# A minibinder against ketohydroxyglutarate aldolase

A glutamate on one of the target's helices places a negative charge right beside a hydrophobic leucine, at the edge of a site that continues across a β-sheet. The target is ketohydroxyglutarate aldolase from Actinopolyspora, possibly a single domain of it, and the binder is a helical protein of 93 residues.

Target sequence: MSDRIVVTLDDEGAADIASVSEELRRTGMHVDQVLEELGVITGSLGQADFAGLRGIRGIASVDTEETFGIP

Starting binder: SDELLERALEVIEEAKENGDYELARIAVFAFRNRFKRKVEAKEGEVDARFKERADDYFGQFFASFAKDEKSPEFLEAIIDNLRDLLEEFERLQ

Predicted structure:
């Protein structure tokens, strides 16, 4: 079982991934990996909630690792 | 944009060469999310049957991945199919 989440950035967010990463942390997310080439940030939800994360400018989607296996 | 879609395909190729199936899985997921946003942005211009086929196609991909059928041949097929899907989308515009 995993609480891992994957944050997929849009073009705006990917161009400034460090700022998006910082904002995710400020919202309460625990950031594990910043995959600049993909424009993806992985980690766990921590104290954040999905609505808060999805409201950050530059984010295309926020998904749990559990959704990777079966859409 | 198309740049990030192409970058995802490149990352899948690198992951195949390195045997990094977790990175490949993340890259396919990123491609799917961005591709679906592109299709949704063109909803009035894109055949509904294409959208249905694309959704089915991604569902089948992730179901196969969940069965632990990980191999370079599997990743090569994914890359080819994603490229075909993108090319078909571009033809429909």
């Amino acid at each position: 079982m995993s609480d891992r989440i994957v944050v997929t950035l849009d073009d705006e967010g990917a161009a400034d991934i460090a700022s998006v990463s910082e904002e995710l942390r400020r919202t309460g997310m625990h950031v594990d990996q910043v995959l600049e080439e993909l424009g993806v940030i992985t980690g766990s939800l921590g104290q954040a909630d999905f609505a808060g994360l999805r409201g950050i400018r530059g984010i295309a989607s926020v998904d749990t690792e559990e959704t990777f296996g079966i859409p | 944009s198309d740049e990030l879609l192409e970058r995802a395909l490149e990352v899948i190729e690198e992951a195949k060469e390195n045997g990094d199936y977790e990175l490949a899985r993340i890259a396919v997921f990123a491609f799917r999310n961005r591709f679906k946003r592109k299709v949704e942005a063109k909803e009035g211009e894109v055949d509904a049957r294409f959208k249905e086929r694309a959704d089915d196609y991604f569902g089948q991909f992730f179901a196969s991945f969940a069965k632990d059928e990980k191999s370079p041949e599997f990743l090569e097929a994914i890359i080819d199919n994603l490229r075909d899907l993108l090319e078909e989308f571009e033809r429909l515009q």

That glutamate is target E37, and its neighbour is L38. The binder's first helix lies against them, while its second runs past target T8 and D63 on the sheet and F68 in the C-terminal loop. All structures and binding outcomes described here come from a predictive model, with no experimental measurement. Mutations are always in the binder, and each variant is compared with the parent sequence, the best design up to that point.

## The target's helix and sheet

The first variant combines R7V and N33Y. Binder R7 rests against target E37, while N33 hydrogen-bonds to target T8, S61 and D63. Predicted binding is reduced. V7 still reaches E37, and Y33 lies against T8, A60 and S61, but the hydrogen bonds at position 33 are gone. Trading polar contacts for bulk may be the cost, although the two mutations cannot be separated.

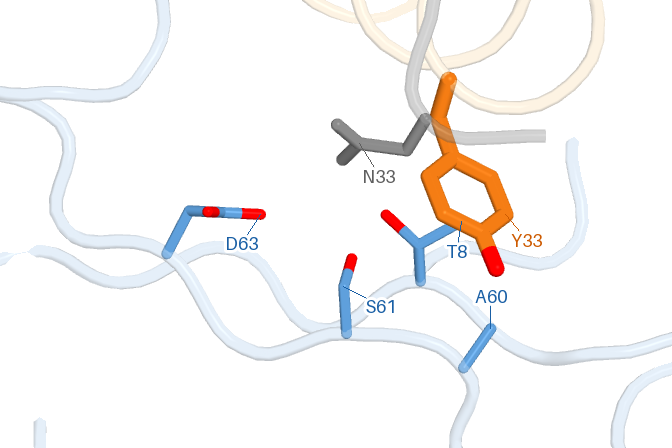
N33Y beside target T8, A60, S61 and D63, with the old side chain in gray, the new one in orange and target residues in blue. Dashes in these pictures mark polar contacts in a single prediction; the text goes by what most predictions agree on, which may be fewer bonds.

Next, R7W replaces the arginine on target E37, and A30V enlarges an alanine that only grazes target T8 and V40. The pair is predicted to be strongly deleterious. The model cannot place the binder reliably, so there are no contacts to interpret; crowding at either position is one possibility.

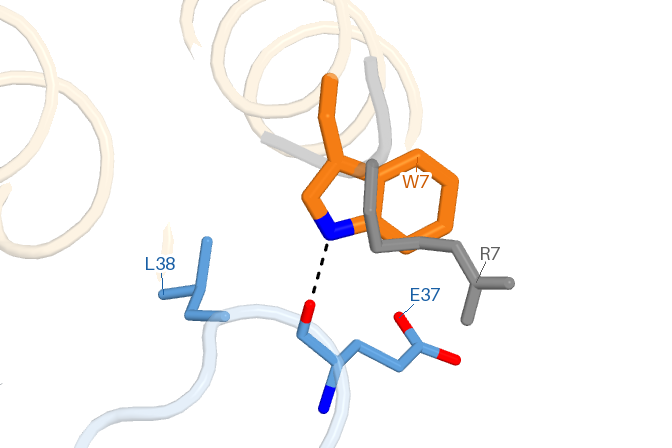
R7W with target E37 and L38.

A8V, L23I and A30N alter residues at the margin of contact: A8 is near target L38, L23 near L35 and L38, and A30 near T8 and V40. The result is a predicted loss. V8 now meets L38 and N30 meets V40, while I23 stays peripheral and binder N33 loses its hydrogen bond to T8. Filling these gaps may disturb the fit nearby.

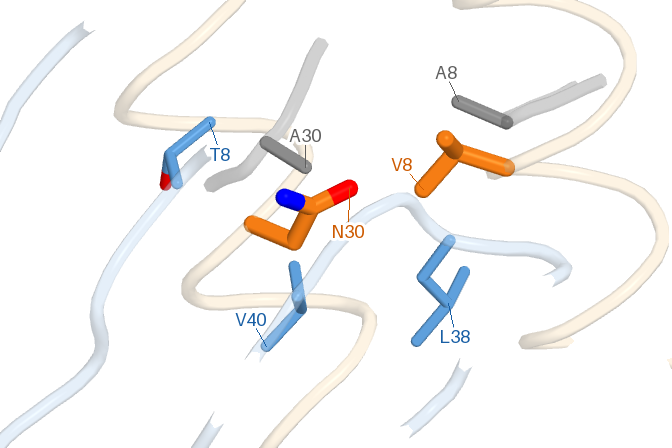
A30N and A8V with target T8, L38 and V40.

N81E changes a residue in the binder's fourth helix that makes no lasting contact with the target. Predicted binding is essentially unchanged. The glutamate also stays clear of the target, which probably explains why the added charge matters so little.

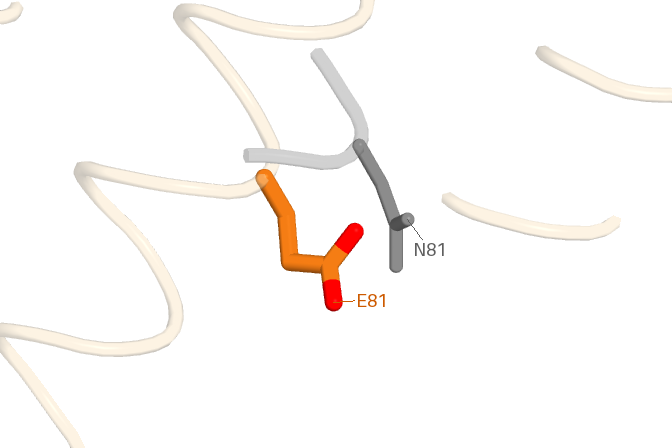
N81E, with no target residue close enough to be drawn.

Another variant brings together R7Y, E22N and N33H. In the parent sequence, R7 lies on target E37, E22 sits near the similarly charged target E65, and N33 bonds to the sheet. A large predicted loss follows, and the complex has no dependable pose. Both aromatic replacements of R7 have now fared badly, but always alongside other mutations.

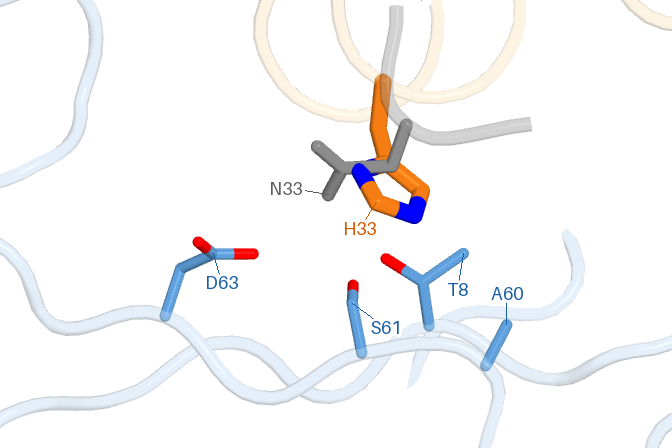
N33H with target T8, A60, S61 and D63.

## The target's backbone and D11

L23I, at the fringe near target L35 and L38, is paired with R34E. Binder R34 leans on target T8 and hydrogen-bonds to the backbone of L9, L38 and G39. Predicted binding is sharply reduced. E34 finds no stable partner, I23 only brushes target Q33, and the binder shifts. The charge reversal is the likelier cause, since a carboxylate cannot donate hydrogen bonds to backbone carbonyls as arginine does.

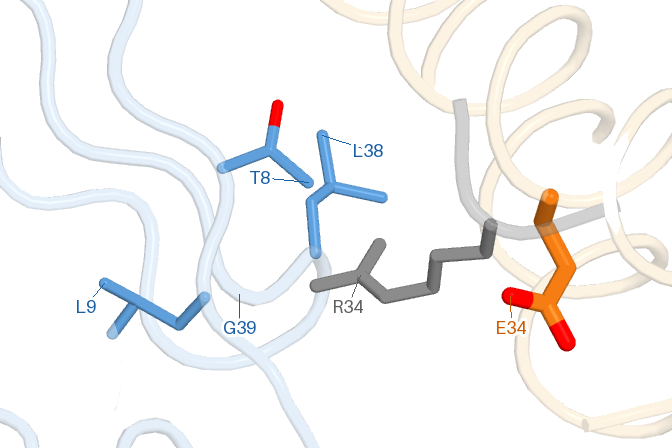
R34E with target T8, L9, L38 and G39.

R34N changes the same arginine, together with R25A, where the arginine lies on target F68, and F62M, where the phenylalanine skims F68 and G69. This combination is predicted to be deleterious. M62 and binder I26 settle against F68, but A25 loses contact and N34 hardly reaches T8, L9 and L38. The new packing apparently does not make up for shortening both arginines.

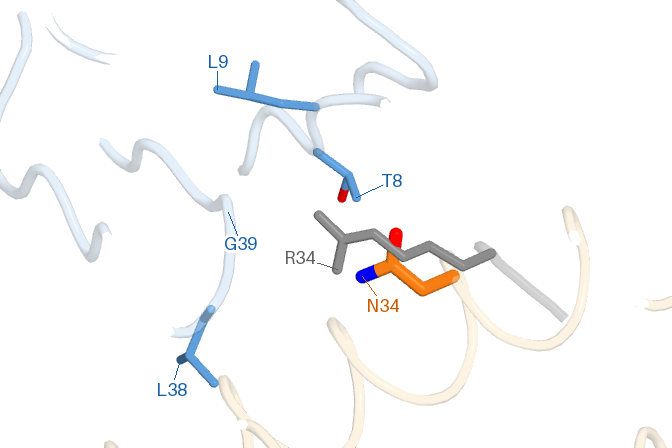
R34N with target T8, L9, L38 and G39.

S1Y replaces the binder's N-terminal serine, which has a backbone-mediated hydrogen bond to target D11. The model predicts a loss. Y1 has no persistent contact, and binder V11 comes off target E37. A tyrosine keeps the same backbone, so the effect may be indirect, through the way the first helix sits.

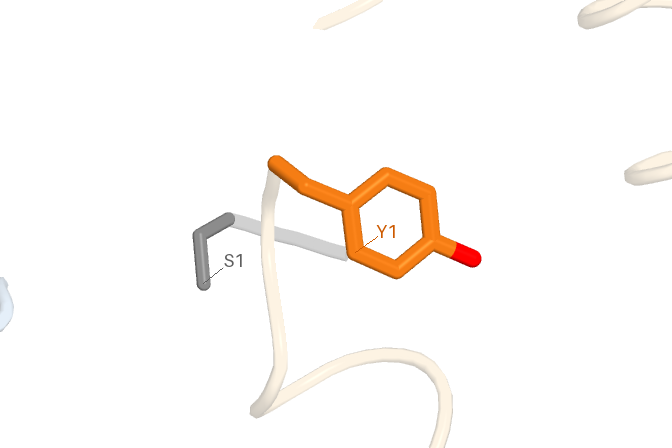
S1Y, with the old binder laid onto the new pose and no target residue close enough to be drawn.

## Around E37 and the C-terminal loop

R7N, on its own, shortens the side chain that rests on target E37. Predicted binding is greatly improved, and this variant becomes the parent sequence. N7 keeps the packing and adds a hydrogen bond to the backbone of E37. The binder also shifts: R34 gives up target T8 and the L9 backbone and forms a salt bridge with D11, while F62 comes onto G69.

Arginine might look like the natural partner for a glutamate, yet R7 was only packing against it. A short amide seems to suit the spot better because it can bond to the main chain and let the binder settle differently.

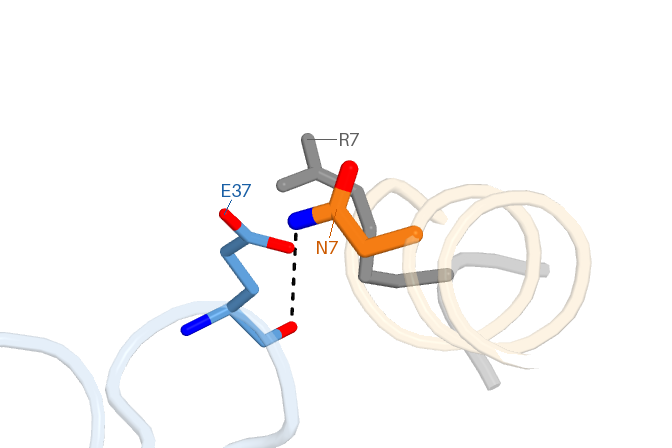
R7N beside target E37.

On this new parent sequence, A8W enlarges an alanine at the edge of target L38, while R32L and F62Y change residues lying against target G69. Together they are predicted to be highly deleterious. No reliable pose emerges. A tryptophan may be too large for position 8, but the contacts cannot assign the blame.

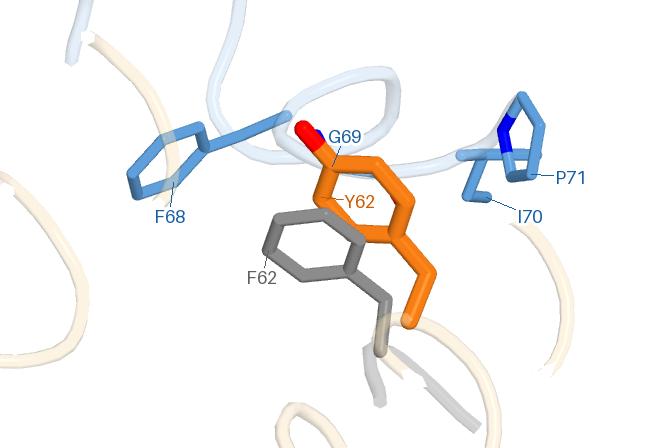
F62Y, with the variant laid onto the earlier design's pose, beside target F68, G69, I70 and P71.

E14R and R32E reverse charges in opposite directions. Binder E14 sits near the like charge of target E37, and R32 rests on target G69. There is a predicted gain, and both mutations are carried forward. R14 forms a salt bridge with E37, E32 has no settled contact, and binder N33 now hydrogen-bonds to S61 instead of T8. Turning a repulsion into an attraction is the most plausible explanation, though E14R is never tested alone.

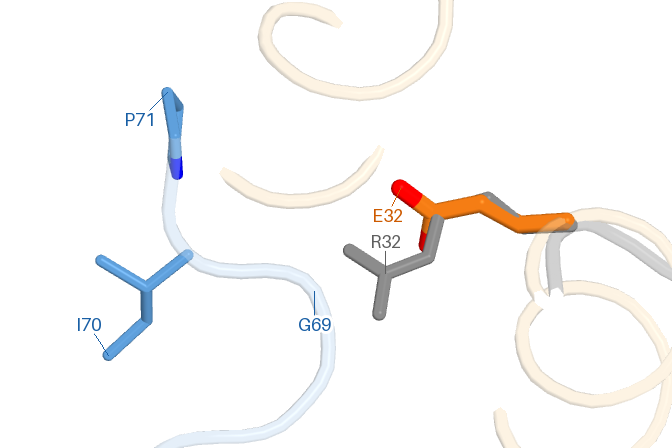
R32E with target G69, I70 and P71.

## The second helix along the sheet

F29H, N33Q and K36R all fall along the binder's second helix. F29 lies against target V6, D63 and F68, N33 touches T8 and bonds to S61, and K36 has no regular partner. Predicted binding is improved, and all three enter the parent sequence.

H29 preserves the ring's packing and adds a hydrogen bond to D63, which suits a patch that is part hydrophobic and part acidic. Q33 keeps only the packing on T8. R36 reaches target P71, as does binder D55, and E32 now bonds to the backbone of G69. The gain could come from the sheet, the loop or both.

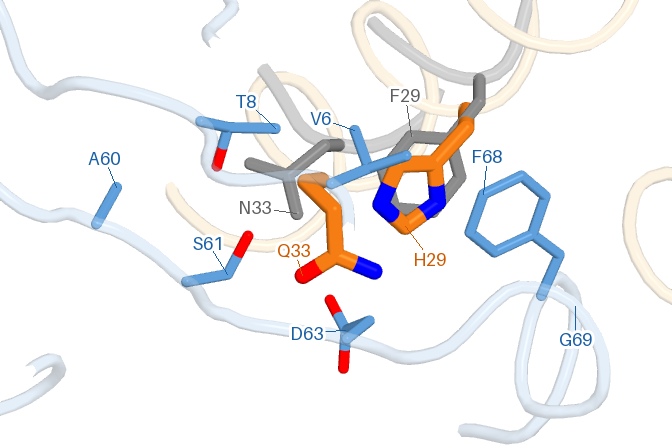
F29H and N33Q with target V6, T8, A60, S61, D63, F68 and G69.

E10D shortens an acidic residue near target E37, and Q33A trims the glutamine on target T8. The pair is predicted to be neutral, so the parent sequence stays. D10 still faces a like charge, A33 still touches T8, and binder I26 gains contact with F68. Position 33 seems not to need a polar side chain in this background.

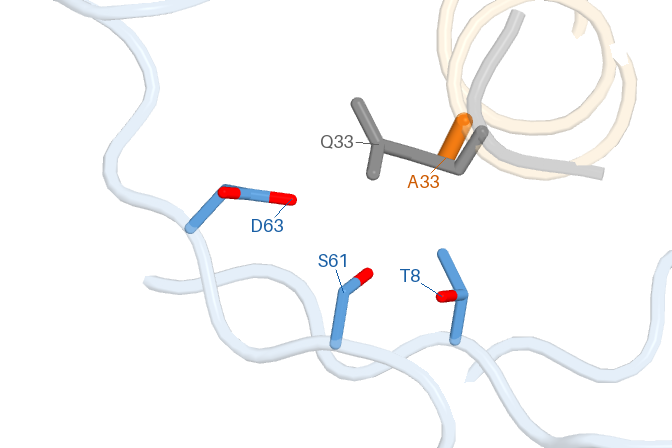
Q33A with target T8, S61 and D63.

N7S, I26D and G59Y come next. N7 holds the backbone of target E37, I26 loosely borders target R4, L35, L38, V40 and T42, and G59 is just within reach of target G69. Here predicted binding is reduced. S7 loses the hydrogen bond, binder R34 loses its salt bridge to D11, and Y59 remains marginal. D26 pairs with R4 but also approaches the negative E65. Serine may be too short for asparagine's role, and aspartate may be ill suited to largely hydrophobic surroundings.

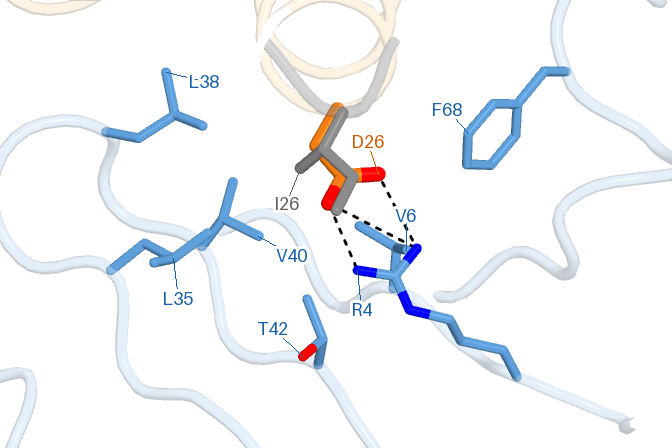
I26D with target R4, V6, L35, L38, V40, T42 and F68.

R25A and A30N are then combined. By now binder R25 packs against target E65 and F68, forms a salt bridge with E65 and bonds to its backbone, while A30 sits on target L38. The predicted loss is large. A25 retains none of those contacts. N30 bonds to the backbone of L38 and touches V40, but H29 leaves V6, Q33 leaves T8 and E32 releases G69. Losing the arginine and crowding position 30 may both contribute.

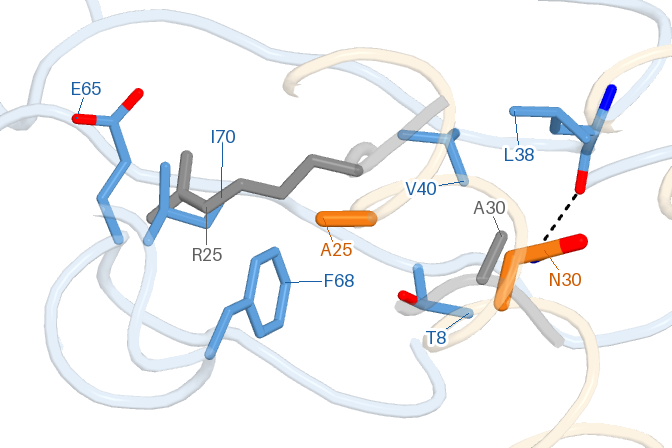
A30N and R25A with target T8, L38, V40, E65, F68 and I70.

## P71 and L38

R36K, alone, restores lysine where the arginine rests against target P71. It is predicted to be deleterious. K36 scarcely reaches the proline, and both the contact of binder D55 with P71 and the bond from E32 to G69 disappear. Since the charge is the same, arginine's reach and flat guanidinium group probably help hold this loop.

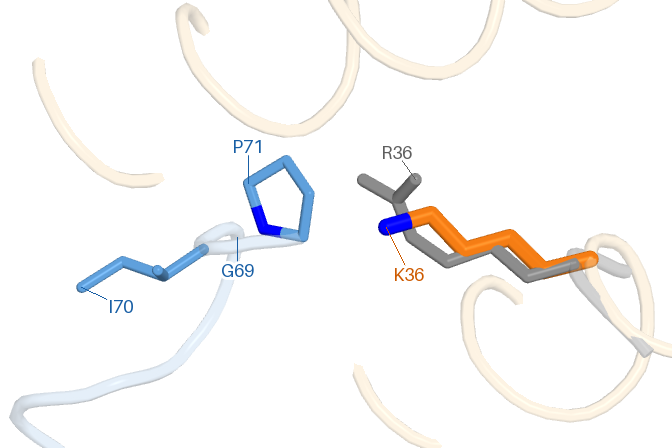
R36K with target G69, I70 and P71.

R36E puts an acid in place of that arginine on P71, and comes with D84E, which is away from the target. Predicted binding is again reduced. Neither glutamate makes a lasting contact, the same supporting contacts to the loop vanish, and binder A30 leaves L38. The resemblance to the lysine variant points to the missing arginine.

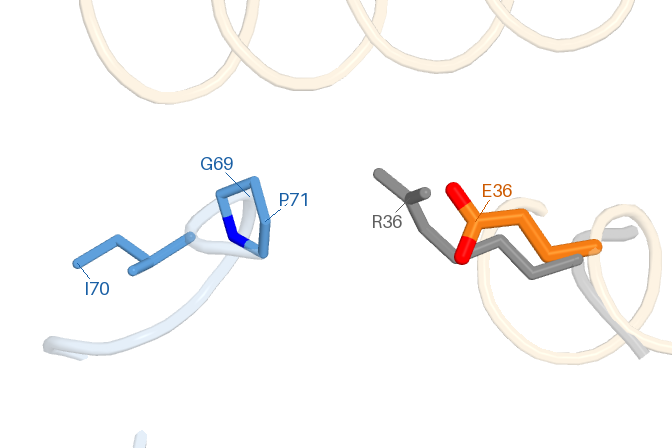
R36E with target G69, I70 and P71.

A27L enlarges an alanine that sits against target L38, and is paired with R36K at the P71 contact. The outcome is a severe predicted loss, with no trustworthy pose. R36K alone was less costly, which suggests that leucine adds damage, probably because there is little room beside L38.

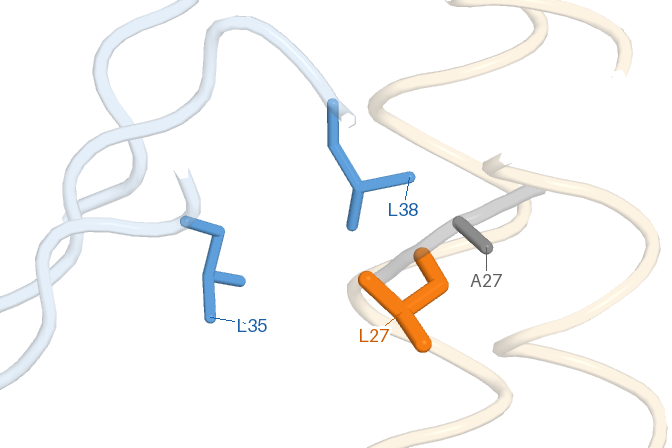
A27L with target L35 and L38.

## What the target wants

The best design carries R7N, E14R, F29H, R32E, N33Q and K36R. Its predicted binding is much improved over the start, and its interface is modelled with confidence.

Final binder: SDELLENALEVIERAKENGDYELARIAVHAFEQRFRRKVEAKEGEVDARFKERADDYFGQFFASFAKDEKSPEFLEAIIDNLRDLLEEFERLQ

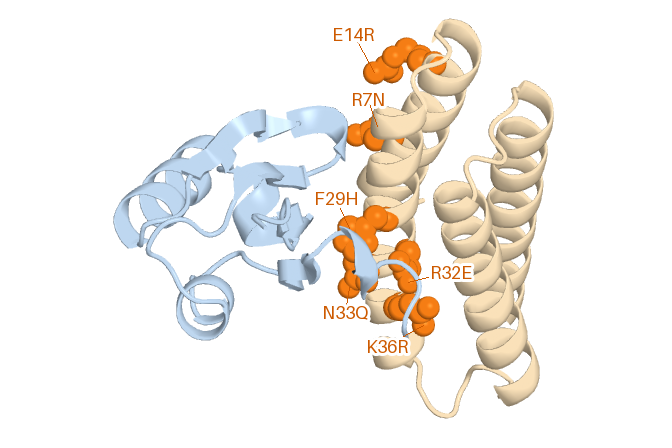
The whole final complex, with the target in pale blue, the binder in pale orange and the side chains that differ from the start as orange spheres.

Around target E37, the predictions favor an asparagine at binder position 7 to bond to the backbone, the best-supported single gain, and an arginine at 14 to meet the charge. Beside target L38, they favor keeping binder V11 and the small alanines at 27 and 30.

Elsewhere they favor arginines on the second helix: binder R25 on target E65 and F68, R34 on D11, and R36 on P71, where lysine is a poorer substitute. Histidine at 29 fits the mixed patch of target V6, D63 and F68, although it arrived with other mutations. Binder E32, D55 and F62 complete the hold on the C-terminal loop, while position 33 appears to accept glutamine or alanine.

The predictions argue against aromatic residues at binder position 7, larger side chains at 8, 27 and 30, and acids at 26, 34 and 36, though these all come from combined mutations. Several losing variants also add contacts, so a new contact is worth seeking only if the established ones survive.